The target is an ADF-H domain-containing protein from Petrosaviidae: MANAASGMAVDDDCKRRFLELKAKRTHRFIIYRIDEKKKMVVVEQVGKPVLGYDDFAASLPANECRYAIFDYDFVTEENCQKSKIFFIACCMMCVNEGLLTRRA

Our starting point is a 77-residue minibinder: QLLRRRRYRIGGGYSVTATIYPLPGRKNRYLIIFTPDDDLSPEEKFDLFIIIIARLYQLSKRGLFTEEEFDEFLRSQ

Here is the predicted structure of the unmutated complex.
């Protein structure tokens, strides 16, 4: 229901899609965006399970922020198939003294 | 390609690891991957995700933000 931290609303479909992914693994990723007129988080796109990271990355707009849940499949050293859910934000950041200097 | 990786506490004790990657060929564009602790319920994970979105949205309204602003704003609240 409430996102008390920001006053931002959350469309009911956002939670439903996430819970479907958790329960049935019906999606590879869910992309969310913010509807700024309504100050509401909404689902923008859902990726089918056959898709991968490259398909997710191709879905991101060039100059806008997006937020996503991604179900990542991998194989452990013991040859066990596993999956893990990541929260992903694609954001605009200033990479000046802090990040670039630290890496260079 | 990993730019940095740090752990944060959000929402009164939930921990999340944030890993930042620059997007190649895109100026000032980054991918931030958050890994929540595995012991959270699905509902808790979703609530945490919404908190992260809200904080990043508020921070982004200031324009471009630095690593220190990211760290500080993510820890506050």
């Amino acid at each position: 229901m409430a996102n008390a931290a920001s006053g931002m609303a959350v469309d009911d479909d956002c939670k439903r899609r996430f819970l479907e992914l958790k329960a049935k693994r019906t999606h590879r990723f869910i992309i969310y965006r913010i509807d700024e007129k309504k100050k509401m988080v909404v689902v923008e796109q859902v990726g089918k399970p056959v898709l991968g990271y490259d398909d997710f990355a191709a879905s991101l707009p060039a100059n806008e922020c997006r937020y996503a849940i991604f179900d990542y499949d991998f194989v452990t050293e013991e040859n066990c198939q596993k999956s893990k859910i990541f929260f992903i934000a694609c954001c605009m950041m200033c990479v000046n003294e802090g990040l670039l200097t630290r890496r260079a | 390609q990993l730019l940095r990786r740090r752990r944060y506490r959000i929402g009164g004790g939930y921990s999340v690891t944030a890993t930042i990657y620059p997007l190649p060929g895109r100026k000032n564009r980054y991918l931030i991957i958050f890994t929540p602790d595995d012991d959270l319920s699905p509902e808790e994970k979703f609530d945490l995700f919404i908190i992260i979105i809200a904080r990043l949205y508020q921070l982004s309204k200031r324009g471009l933000f630095t690593e220190e602003e990211f760290d500080e704003f993510l820890r506050s609240q």

The site has two main parts. The binder's third strand pairs with a target strand at F87, A89 and C91, near the target's P61 to E64 loop and M92 to V95 stretch. The binder's first helix covers a largely hydrophobic face that includes target F18, Y67, I69 and F87. Every structure and binding outcome here is computed, not measured. We compare each design with the parent, the best design so far.

We begin with R5H, in the binder's first strand, where the arginine makes no lasting contact. For predicted binding, this is neither a gain nor a loss. The histidine also stays clear of the target, which probably explains the indifference.

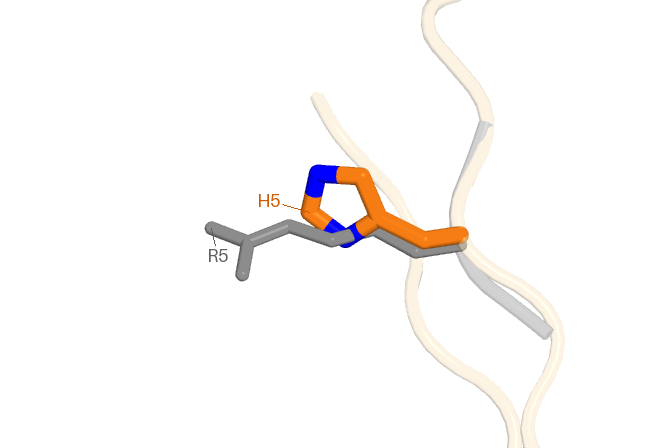
R5H, with no target residue near enough to draw; close-ups show the old side chain in gray, the new in orange and the target in blue. Only one of the repeated predictions is pictured each time, with dashes for its possible hydrogen bonds; the text goes by what most predictions agree on, which may be fewer bonds.

Next is N28V, in a binder loop whose backbone hydrogen-bonds to target M93. The predicted verdict is steady. Valine keeps that bond, as we might expect when only main-chain atoms are involved.

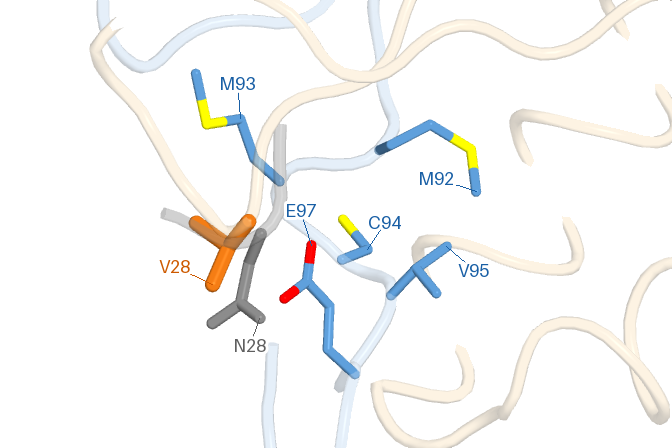
N28V beside target M92, M93, C94, V95 and E97.

Now we combine P42D and L64P. Binder P42, in the first helix, touches target K22, while loop residue L64 rests against target M92, M93 and C94. Carrying both, the binder is predicted to bind better, and this becomes the parent. D42 forms a salt bridge with that lysine. P64 keeps the leucine's partners, and binder F65 gains a backbone bond to target M92. Charge pairing or a stiffer loop could be responsible; the design cannot separate them.

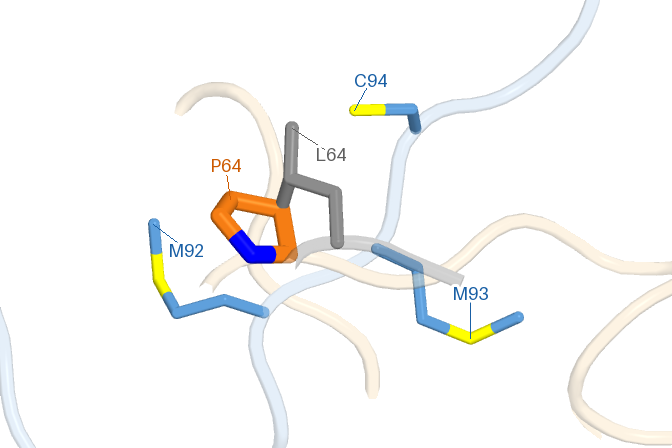
L64P with target M92, M93 and C94.

G12A changes a binder loop position away from the target, and L56I a helix position against target Y67. The pair is neither a step forward nor back in predicted binding. A12 stays out of contact, and I56 touches target Y67 and A89. Either branched hydrocarbon seems to serve here.

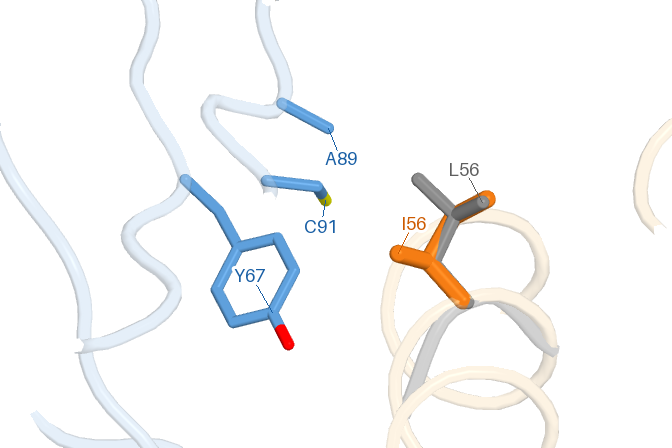
L56I with target Y67, A89 and C91.

Then come L3A and F49R. Binder L3 touches target V95, and F49 sits in the helix against target Y32, Y67, A68, I69 and F87. The computed verdict is no change. A3 loses its contact, while R49 lies along target F18, I69 and F87. Arginine's hydrocarbon stem may partly stand in for the ring.

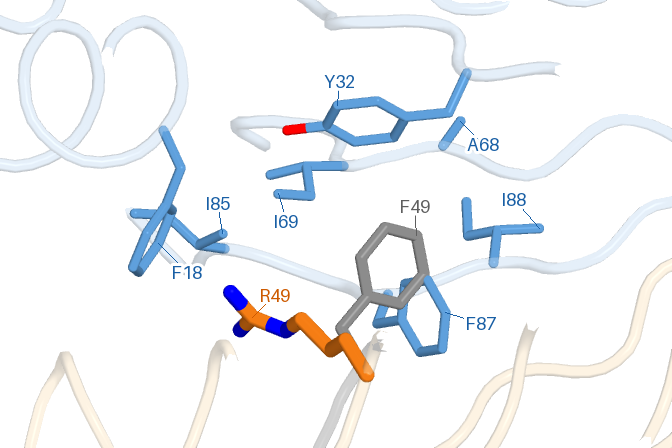
F49R among target F18, Y32, A68, I69 and F87.

Y30I sits in the binder's pairing strand, where tyrosine bonds to target C91 through the backbone and leans on M93 and V95. With it, the binder is predicted to bind like the parent. Isoleucine keeps the bond and touches target C91 and M93, so reaching V95 from here looks optional.

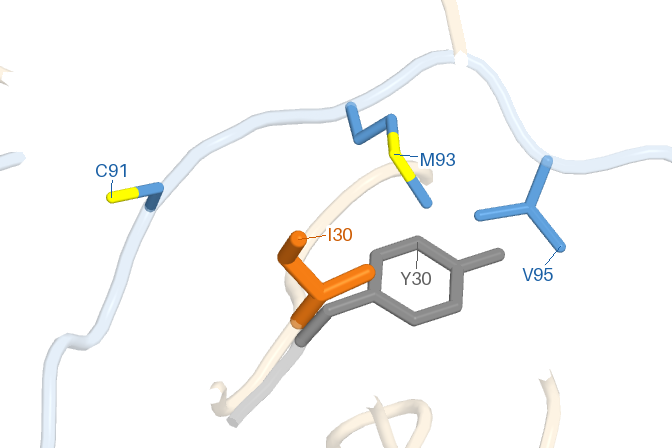
Y30I with target C91, M93 and V95.

We try that tyrosine again with Y30D, adding I53M, where the binder's helix meets target V41 and Y67. In modelled binding, the pair neither gains nor loses. D30 retains the backbone bond and contact with target M93, and M53 adds target Y32. Position 30 appears to contribute mainly through its backbone.

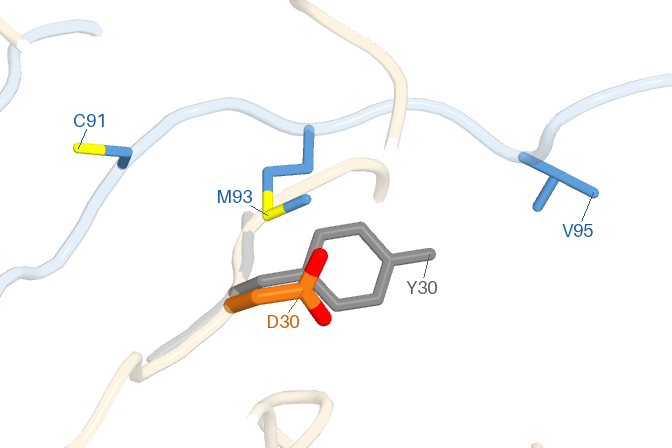
Y30D with target C91, M93 and V95.

L23A shortens a binder loop residue that grazes target Y53 and C90, and D42S replaces the salt-bridge partner of target K22. Predicted binding holds steady. A23 loses touch, and S42 only brushes target F18, L19 and K22. The bridge therefore seems dispensable, which cautions us against crediting it for the earlier gain.

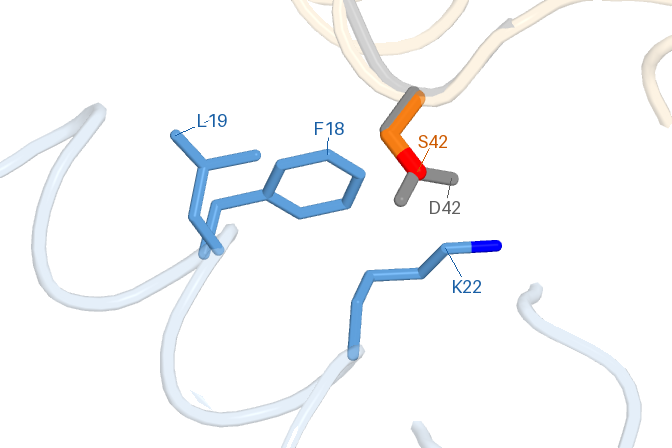
D42S near target F18, L19 and K22.

Next we pair F49W, on the hydrophobic face around target I69 and F87, with Y57L. Binder Y57 touches target M8, I34 and E36, hydrogen-bonding to the last. This binder is expected to bind much as the parent does. W49 keeps most of the old neighbours and adds target I88, while L57 retains only I34. Both sites may be tolerant, or a gain may offset a loss.

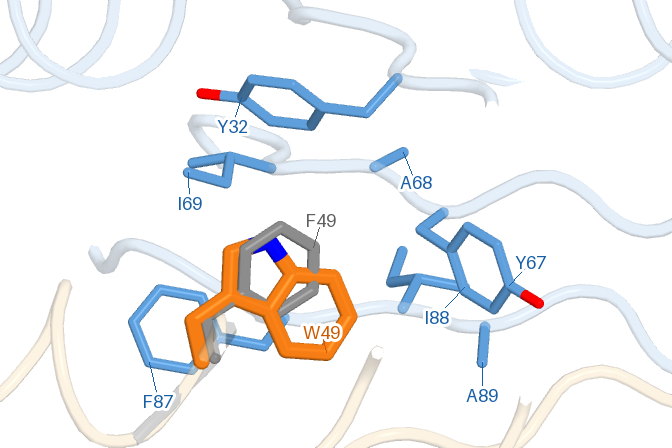
F49W among target Y67, A68, I69, F87 and I88.

K45Q changes a binder helix lysine that touches target F87 and sits near the like-charged target K22. For predicted binding, it is neither help nor harm. Glutamine hydrogen-bonds to that lysine and touches target F18. The chemistry looks friendlier, so the contacts do not explain the flat result.

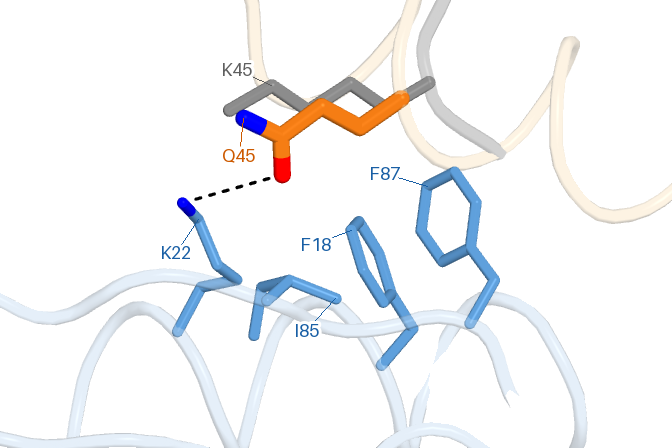
K45Q with target F18, K22, I85 and F87.

R29Q lies in the binder's pairing strand. The arginine hydrogen-bonds to the backbone of target P61, A62 and E64, and touches M92. The predicted verdict is improved, and we have a new parent. Glutamine keeps the bond to target P61 and nestles against A62, C90 and M92, while binder R26 gains a bond to the backbone of target A57. A shorter side chain without positive charge may fit this corner more comfortably.

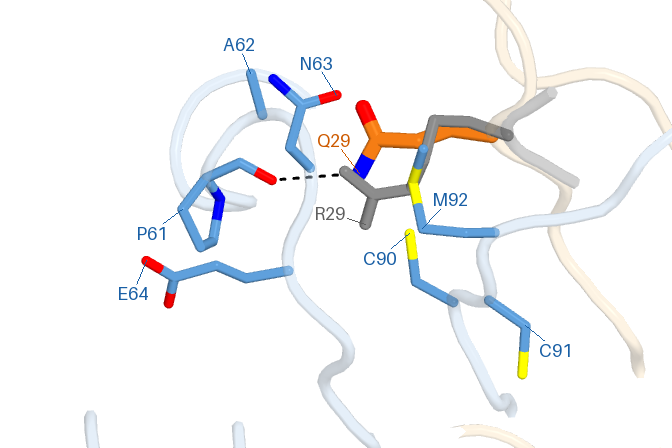
R29Q between the target's P61 to E64 loop and C90 to M92.

Q29D changes that glutamine, beside target P61, and Y57D replaces the binder tyrosine against target M8, I34 and E36. With both, predicted binding matches the parent's. D29 bonds to the backbone of target N63 instead. D57 still touches target M8 and I34 but brings a like charge near E36, which now pairs with binder K61, perhaps in compensation.

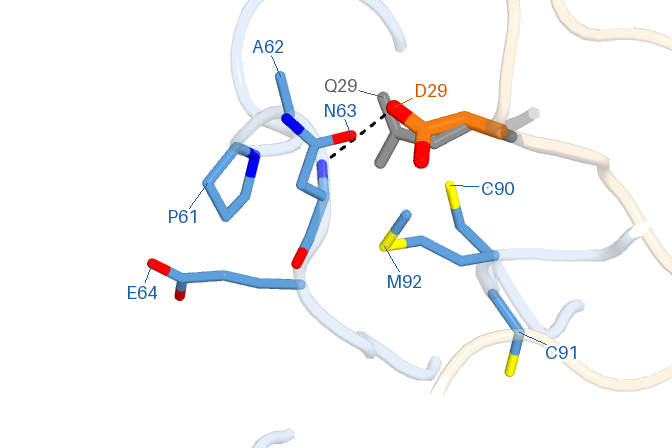
Q29D with target P61 to E64 and C90 to M92.

I33L alters a binder strand residue against target F86, and S60D a helix residue that skims target C65. Together they bring no computed advance or setback. L33 adds target I88, and D60 settles against target C65 and hydrogen-bonds to Y67. Extra contacts, it seems, need not improve the prediction.

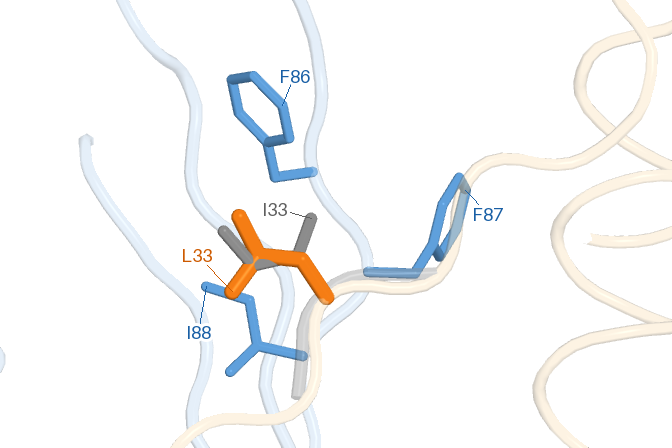
I33L with target F86, F87 and I88.

Now consider Q29M and F49Y. Binder Q29 contacts target P61, A62, C90 and M92, while F49 covers the face around target Y67 and F87. The predicted verdict is unchanged. M29 keeps only target M92, and Y49 touches target F18, I69 and F87. Since methionine and aspartate both pass at 29, albeit with companion edits, losing arginine may matter more than any bond glutamine makes.

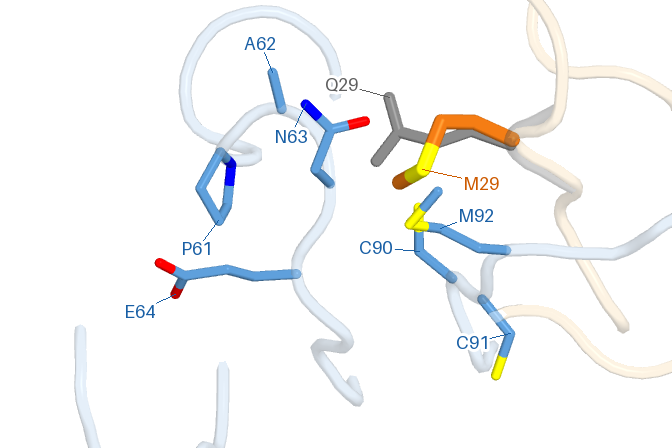
Q29M with target P61 to E64 and C90 to M92.

L23F and E67L change two binder residues in only glancing contact. L23 is near target Y53, A57, L60 and C90, and E67, in the second helix, is near target M93 to V95. Carrying these, the binder is predicted to bind better, and it becomes the parent. F23 presses against target A57, L60 and C90, and L67 against target M93. Both plausibly cover nonpolar surface more fully, though neither is tested alone.

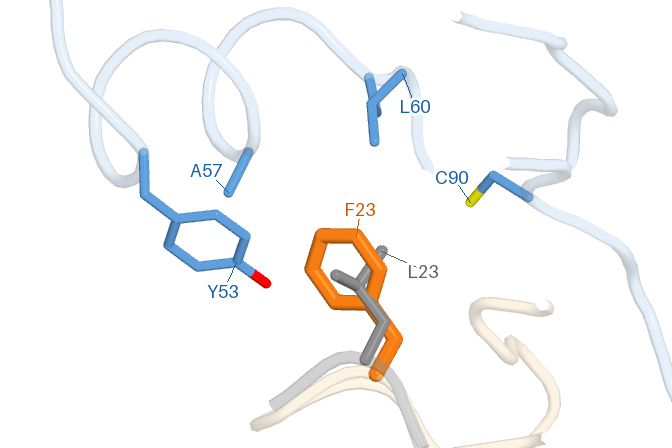
L23F with target Y53, A57, L60 and C90.

F34L changes a binder strand residue whose backbone bonds to target F87. In predicted binding, it comes out level with the parent. Leucine keeps the bond and adds side-chain contact with that phenylalanine, again suggesting that strand pairing accommodates different side chains.

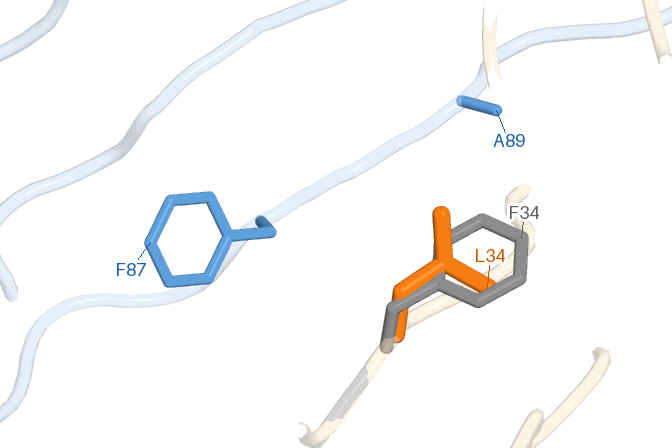
F34L with target F87 and A89.

The best design overall carries L23F, R29Q, P42D, L64P and E67L. Its modelled interface is confident, and it is predicted to bind far better than the start: QLLRRRRYRIGGGYSVTATIYPFPGRKNQYLIIFTPDDDLSDEEKFDLFIIIIARLYQLSKRGPFTLEEFDEFLRSQ

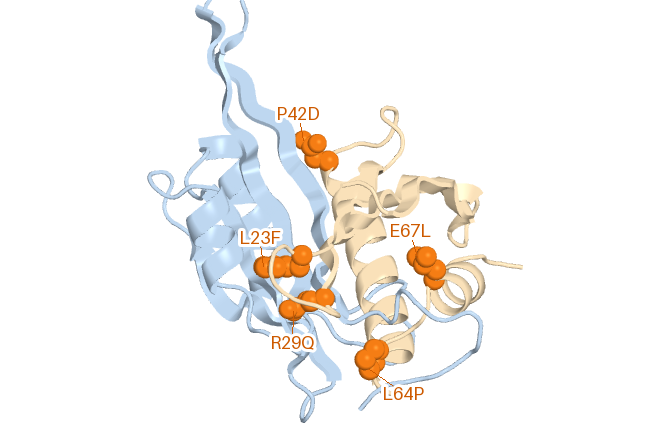
The final complex, with the target pale blue, the binder pale orange and side chains that differ from the start as orange spheres.

So what does this target want? The predictions favor keeping the backbone pairing of binder 28, 30, 32 and 34 with target M93, C91, A89 and F87, with some freedom of side chain at 28, 30 and 34. In the helix, binder F46, F49, I53 and L56 cover the hydrophobic face. Bulky residues with nonpolar surface serve there, although F46 is never varied and 49 even accepts arginine.

Around that core, the predictions favor glutamine at binder 29, phenylalanine at 23 together with leucine at 67 for the nonpolar patches at target L60 and M93, and proline at 64 together with aspartate at 42, whose salt bridge appears optional. No design here is predicted to be clearly worse than its parent, so the warnings are mild: avoid arginine at 29, avoid restoring L23 and E67 together, and do not expect an added contact or hydrogen bond to be enough by itself.